Engineer: The target is a DUF6883 domain-containing protein from the Microgenomates group, or possibly one domain of it: MYYVVGMKLPNGEVALVSTKKIKNYLLSIEHPVGKLKAKFFNTTGFSQKDAKKLEQLLLKIAAENELTEITSSEYGKKYIIEGTIKSSKGKSVRIQTIWIVETGKTRPRFITAYPV

The starting binder is a nanobody: QVQLVESGGGSVQAGGSLRLSCVASGDISRIKAMGWFRQAPGKEREGVAALNTGDGITYYADSVKGRFTVSLDNAKNTVYLQMNSLKPEDTALYYCAADRNRVAIGDEVSAYDYWGQGTQVTVSA

Backbone model:
């Protein structure tokens, strides 16, 4: 683990977020693994209909916010970024977002998010 | 630093059972998920089963659902994989893995931070 003062996600401006992952995992209370995360996002005002909006908020965090942690493995680097999102209901919540750059790749890919 | 040590592999005839163990040690307070992956010769490592250490939610690959059970003994910091009704297709090197952020569905190999050395499972016809 590194101390990463002032560092942003490398290539964060071109990060990848799967809308399908947002809708069917992060915001789906039916998903067997993601359902507790979905419950959190639902209570803050994001439903599956808001997948594209949440995607844009996550992309903004990837592009603009500073890293809080980096970890490495033989499969790539995992980057952790904290940010604040605000739903249409006006509620602001702080989340952790997780991004991976796989070994041999350059663009970060969104993995998951959950409350701080 | 976290270390993971697998045990319990071996040879068994089809239809048999094995129980794998993975003991975690070191800075384990940060581990949020543990899981099992396997790799057959010439194939990519694939997810088998995983468990969230806090809420106990589990994931199983379709190929093992109903036959394999993942469980956790918090007192021993040990995750188990009970493998029943084994098939020759289950032959592989089985790895224990741990994730500090509970980041992925149990099949995302790139999301896991720590890995064991693996334990061999061989299922003969």

What is the site like?

Analyst: Numbering runs sequentially along each chain. The binder's CDR3 loop meets target strands carrying charged Glu69, Lys78 and Arg109 alongside nonpolar Ile98, Ile100 and Ile111. CDR2 rests on target Val33 and Leu36, and the framework reaches target Tyr75. All structures and binding effects here are computed, with none tested experimentally.

Engineer: Good or bad for binding: the binder's Arg30 to Tyr and Arg100 to Lys?

Analyst: Bad, the predictions say. Arg30 in CDR1 only grazes target Met1, while Arg100 in CDR3 forms a salt bridge with target Glu69. Lysine keeps the charge, but the variant has no reliable pose, so the cause is unclear.

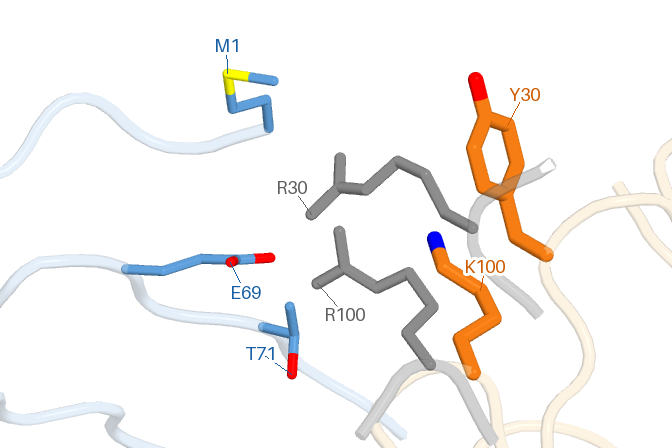
Arg100 to Lys and Arg30 to Tyr, with old side chains gray, new ones orange, and target Met1, Glu69 and Thr71 blue. Dashes in these pictures mark polar contacts in a single prediction; the description keeps to bonds found in a majority of the models.

Engineer: Are Tyr59 to Met and Arg100 to Tyr tolerated without loss of affinity?

Analyst: No, predicted affinity falls. The replacements remove a CDR2 ring resting on target Val33 and the charge paired with target Glu69. Either could matter, and the new contacts are uncertain.

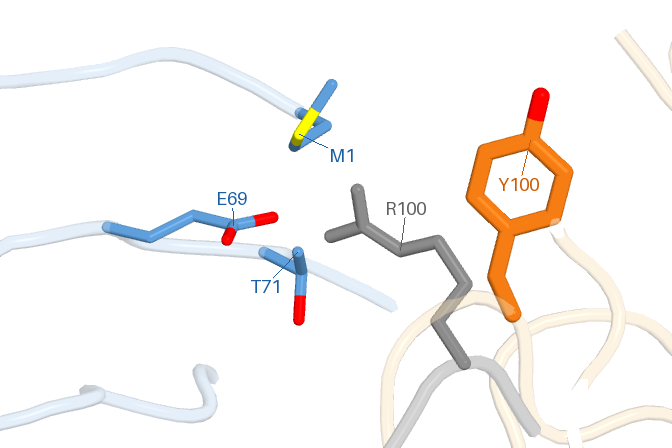
Arg100 to Tyr, with target Met1, Glu69 and Thr71.

Engineer: Do Arg100 to Gly and Arg102 to Lys leave the target bound more firmly than the baseline does?

Analyst: No, less firmly, as modeled, and without a dependable pose. Arg102 bonds to target Lys37 through its backbone, which lysine could also supply. Glycine cannot bridge to target Glu69 and may loosen CDR3.

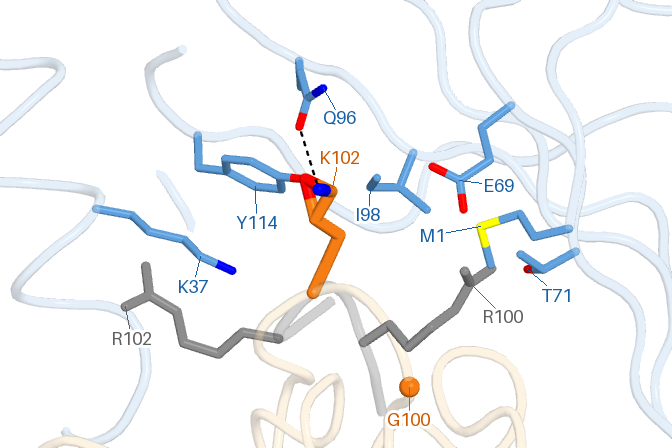
Arg100 to Gly and Arg102 to Lys, with target Lys37, Glu69 and Tyr114.

Engineer: Good or bad: Arg30 to Leu and Asn101 to Ser?

Analyst: Bad for predicted binding. Asn101 in CDR3 hydrogen-bonds to target Lys78, lies against target Ile98 and makes a backbone bond with target Tyr114. Serine may be too short here, though the variant cannot be placed with confidence.

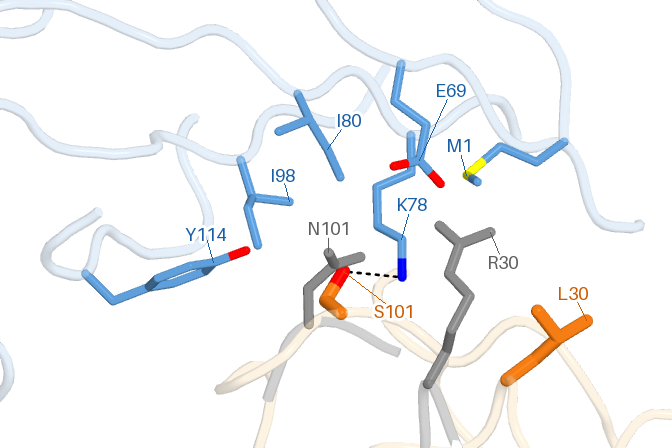
Asn101 to Ser and Arg30 to Leu, with target Met1, Lys78, Ile98 and Tyr114.

Engineer: Does affinity survive Val109 to Ile and Tyr112 to Arg?

Analyst: Yes, it is predicted to be about unchanged, and the starting design remains the baseline. In CDR3, isoleucine leans on target Tyr75 as valine does, and either residue at 112 merely brushes target Ser73. The pose shifts, trading some contacts for others.

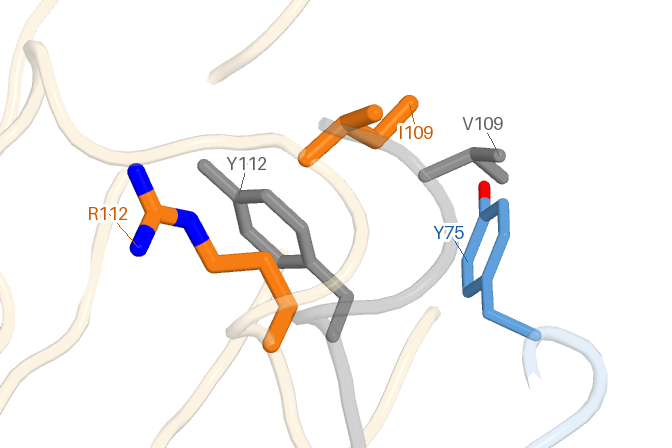
Val109 to Ile and Tyr112 to Arg, with target Tyr75.

Engineer: Is the target held more firmly with Ser110 to Leu and Ala111 to Asp?

Analyst: No, the expected hold is weaker. In CDR3, Ser110 sits against target Ile100, and Ala111 makes a backbone hydrogen bond with target Lys78. Added bulk or charge may fit poorly, but no trustworthy pose shows how.

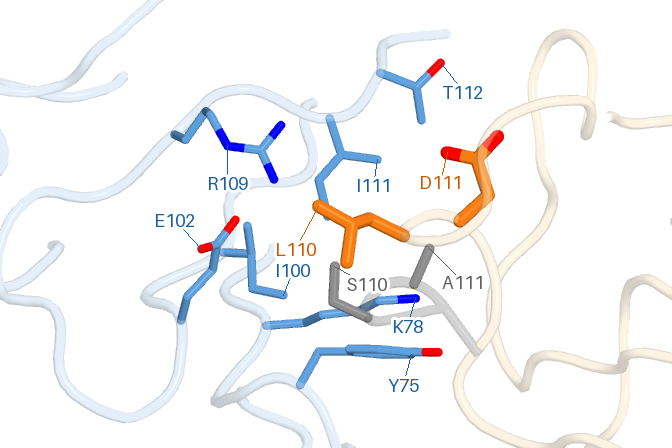
Ser110 to Leu and Ala111 to Asp, with target Lys78, Ile100 and Ile111.

Engineer: Good or bad for binding: Ile57 to Thr and Ser110 to Gly?

Analyst: Neither, by prediction, so the baseline stays. The smaller residues give up CDR2 packing on target Val33 and Leu36 and CDR3 packing on target Ile100. Framework Arg45 gains a salt bridge to target Glu74, perhaps compensating.

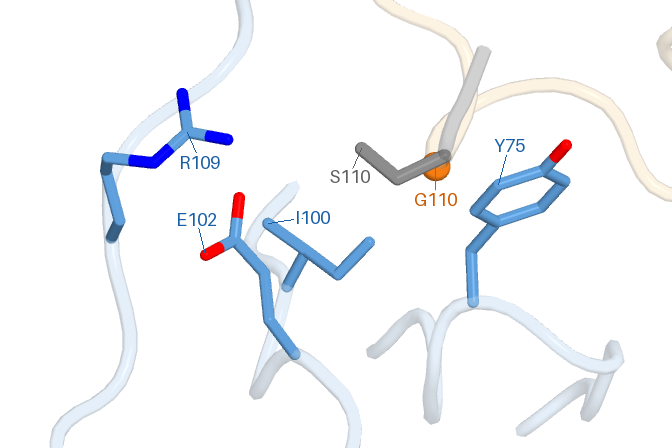
Ser110 to Gly, with target Tyr75, Ile100 and Arg109.

Engineer: Are Asp55 to Pro and Asp99 to Tyr tolerated?

Analyst: No, computed affinity drops, and the pose is unresolved. Asp55 in CDR2 touches target Leu36, and Asp99 in CDR3 pairs with target Lys78. Losing that charge could hurt, as could proline's constraint on the backbone.

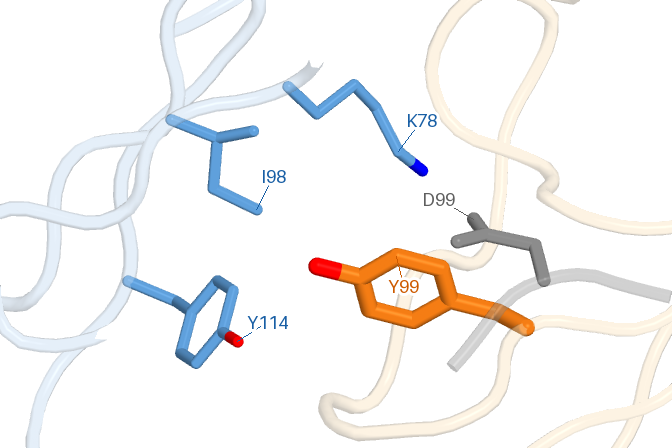
Asp99 to Tyr, with target Lys78, Ile98 and Tyr114.

Engineer: I'm curious whether Arg30 to Tyr, Val103 to Met and Asp113 to Leu give a firmer hold.

Analyst: No, a weaker one is predicted, with no clear placement. In CDR3, Val103 nestles among target Lys78, Ile98 and Ile111, where methionine may crowd. Leucine cannot reproduce Asp113's hydrogen bond to target Thr71 or its salt bridge to target Lys78.

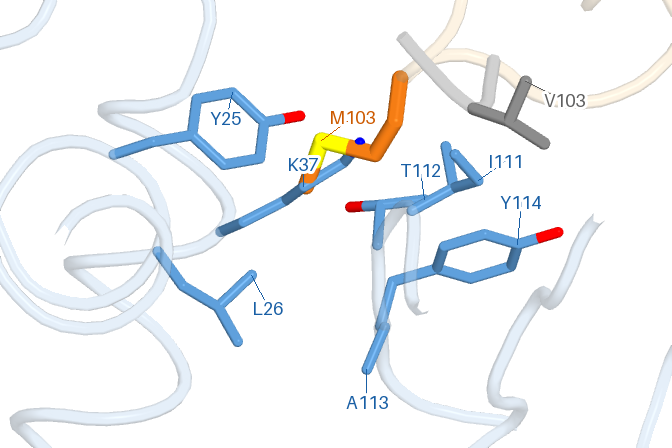
Val103 to Met, overlaid on the baseline's pose, with target Tyr25, Ile111 and Tyr114.

Engineer: Good or bad: Arg100 to Ile and Ala111 to Phe?

Analyst: Neither, as modeled, and they are not kept. The bridge to target Glu69 goes, while phenylalanine retains the backbone bond to target Lys78 and adds packing on target Ile111. The bridge therefore seems dispensable, at least in this combination.

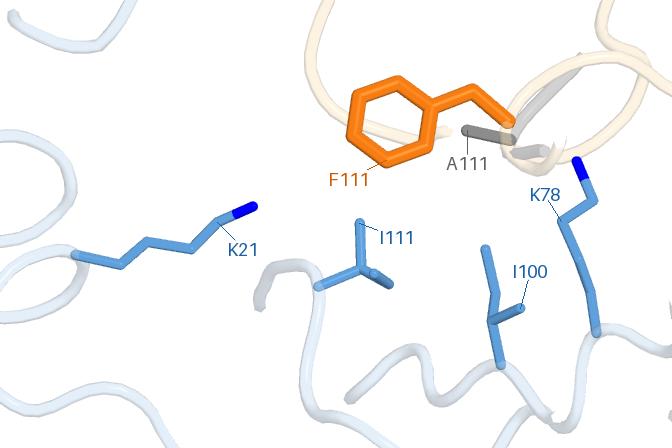
Ala111 to Phe, with target Lys78, Ile100 and Ile111.

Engineer: Can the binder take Ile28 to Thr and Arg102 to Gly without losing affinity?

Analyst: Yes, expected affinity is about level, and the baseline stands. Neither residue at CDR1 position 28 steadily contacts the target. Glycine loses Arg102's backbone bond to target Lys37, apparently at little cost.

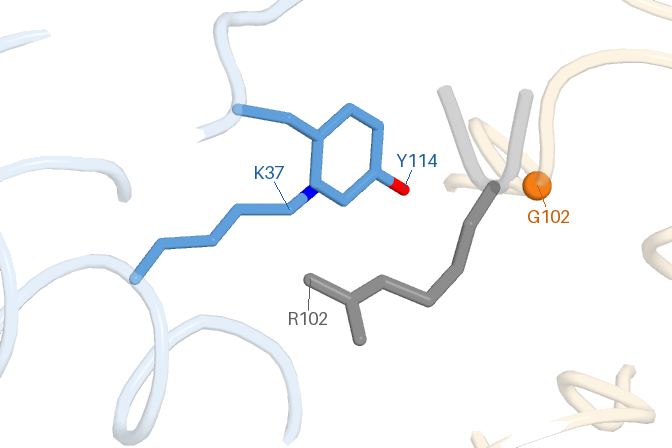
Arg102 to Gly, with target Lys37 and Tyr114.

Engineer: Do Asn101 to Gln, Ala104 to Gly and Val109 to Pro leave the target bound more firmly?

Analyst: Yes, more firmly by prediction, and this becomes the baseline. The longer glutamine keeps the contacts with target Lys78 and Ile98 and packs against target Ile80 and Tyr114, though the backbone bond to the latter goes. Glycine gives up a faint touch on target Val33, and proline still meets target Tyr75. The pose shifts, bringing binder Asp107 into a hydrogen bond with target Tyr25. Extra reach and a reshaped CDR3 may both help, but this step cannot separate them.

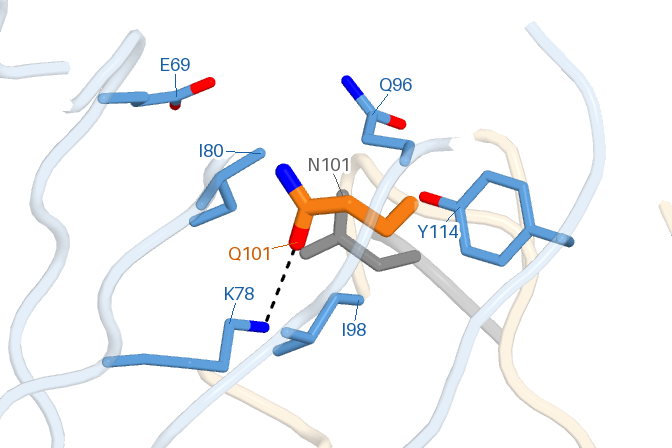
Asn101 to Gln, with target Lys78, Ile80, Ile98 and Tyr114.

Engineer: Good or bad for binding: Ala33 to Val and Asn52 to Leu?

Analyst: Good, in the predictions, and both carry forward. These CDR1 and CDR2 positions have no lasting target contact before or after, so contacts don't explain the gain. More hydrophobic side chains might support the binder's own loops.

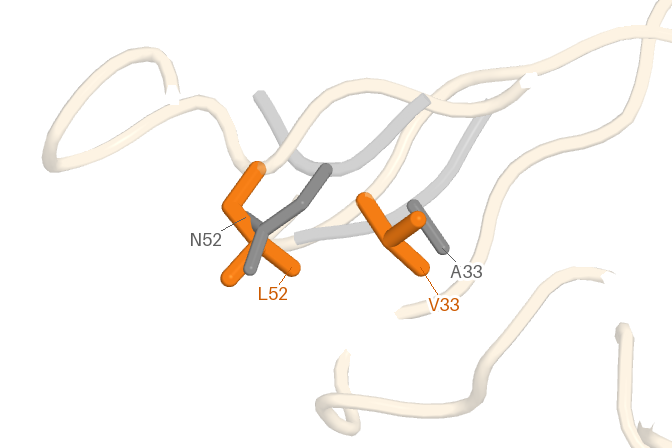
Ala33 to Val and Asn52 to Leu, with no target residue near enough to draw.

Engineer: Are Glu108 to Gly and Tyr112 to Phe tolerated without loss of affinity?

Analyst: Yes, and predicted affinity even improves, so both join the baseline. Glycine surrenders CDR3 salt bridges to target Lys21 and Arg109, while phenylalanine, like tyrosine, only skims the surface. Meanwhile, Ser110 gains a hydrogen bond to target Arg109, Arg45 pairs with target Glu74, and Ile57 settles on target Leu36. A more flexible loop may permit that exchange, though neither replacement is isolated.

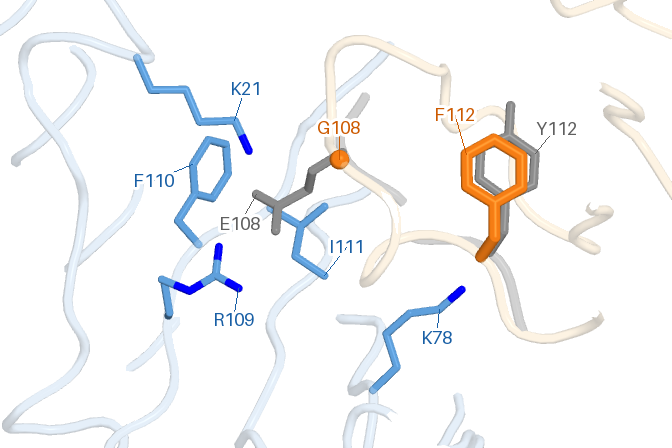
Glu108 to Gly and Tyr112 to Phe, with target Lys21, Lys78 and Arg109.

Engineer: Is the hold firmer than the baseline's with Asp99 to Tyr and Gln101 to Tyr?

Analyst: No, the modeled hold is weaker. Tyr99 trades the salt bridge with target Lys78 for packing and a hydrogen bond to target Thr71. Tyr101 packs more widely and bonds to target Glu69, whereas Gln101 in this baseline bonds to target Tyr114. The added packing seems not to repay the lost polar pairings.

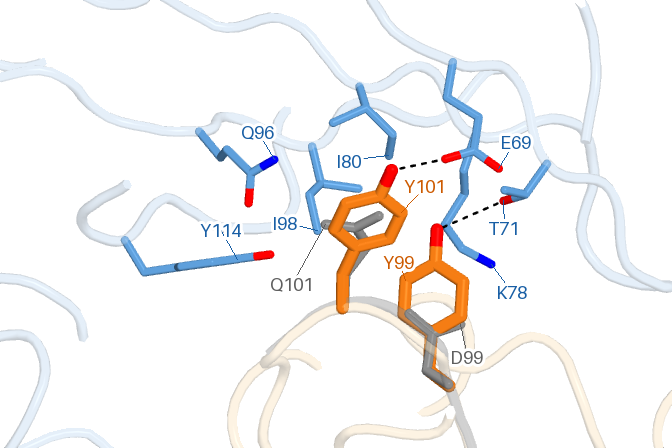
Asp99 to Tyr and Gln101 to Tyr, with target Glu69, Thr71, Lys78 and Tyr114.

Engineer: Good or bad: Asp107 to Trp, Ser110 to Trp and Asp113 to Gln?

Analyst: Bad, by a large predicted margin. Asp107 hydrogen-bonds to target Tyr25 and Thr112 and bridges to target Lys37. Ser110 bonds to target Arg109, and Asp113 to target Thr71 and Lys78. Removing both acids while adding bulky rings plausibly disrupts this CDR3 network, although no credible pose emerges to confirm it.

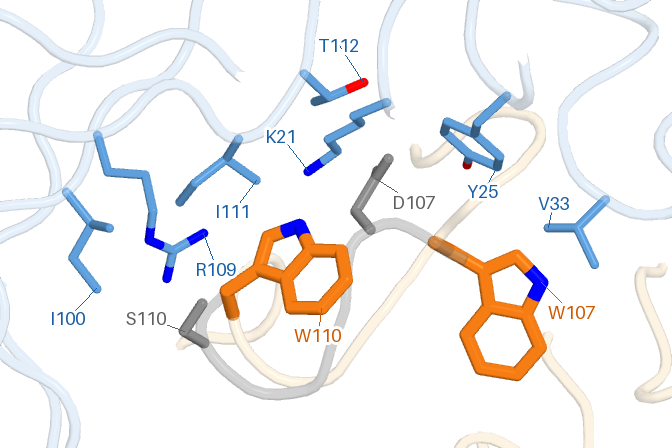
Asp107 to Trp and Ser110 to Trp, overlaid on the baseline's pose, with target Tyr25, Arg109 and Thr112.

Engineer: Does affinity survive Asp99 to Ser and Gln101 to Tyr?

Analyst: No, it is expected to fall. Serine loses the bridge to target Lys78, Tyr101 again bonds to target Glu69 instead of target Tyr114, and Asp113 lets go of target Thr71. Both steps with Tyr101 also remove Asp99, so either change could be responsible.

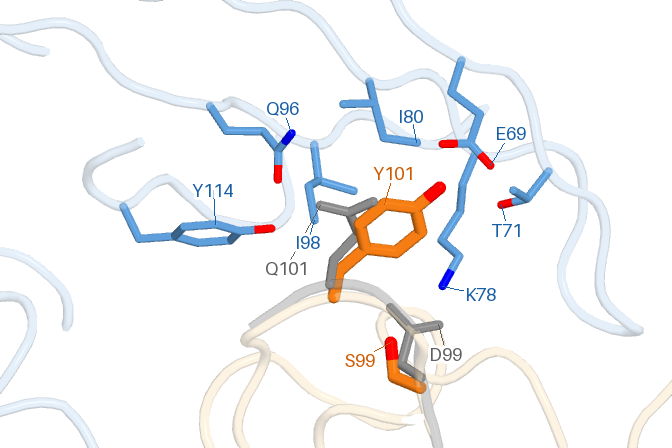
Asp99 to Ser and Gln101 to Tyr, with target Glu69, Thr71, Lys78 and Tyr114.

Engineer: Which design comes out best overall?

Analyst: The one combining Ala33 to Val, Asn52 to Leu, Asn101 to Gln, Ala104 to Gly, Glu108 to Gly, Val109 to Pro and Tyr112 to Phe. It is predicted to bind far better than the start, with moderate confidence in its interface: QVQLVESGGGSVQAGGSLRLSCVASGDISRIKVMGWFRQAPGKEREGVAALLTGDGITYYADSVKGRFTVSLDNAKNTVYLQMNSLKPEDTALYYCAADRQRVGIGDGPSAFDYWGQGTQVTVSA

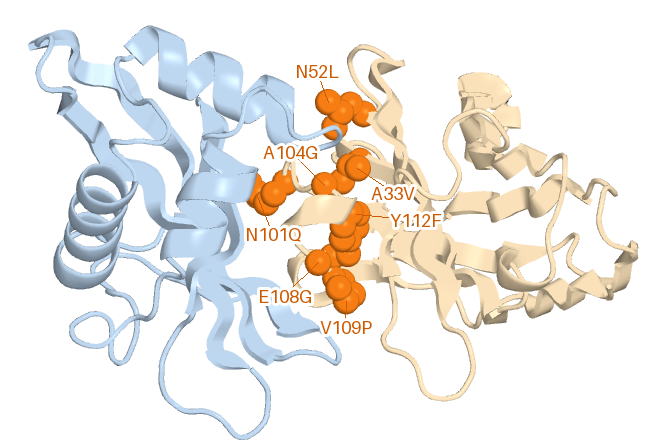
The whole final complex, with the target pale blue, the binder pale orange and side chains that differ from the start as orange spheres.

Engineer: What does this target want from a binder?

Analyst: The predictions favor CDR3 acids facing its lysines: Asp99 and Asp113 at target Lys78, and Asp107 at target Lys37. They also favor a long amide at 101, against target Ile80, Ile98 and Tyr114, and a small residue at 110. Around these, Pro109 and Trp115 offer nonpolar surface to target Tyr75, while Ile57, Tyr59 and Ile105 cover the patch at target Val33 and Leu36. Glycines at binder positions 104 and 108 and hydrophobic residues at 33 and 52 accompany gains, though always in combination.

The salt bridges from Arg100 and Glu108 appear expendable. What the predictions discourage are combinations that strip the aspartates at binder positions 99, 107 or 113, put serine or tyrosine at 101, or add bulk at 107 or 110.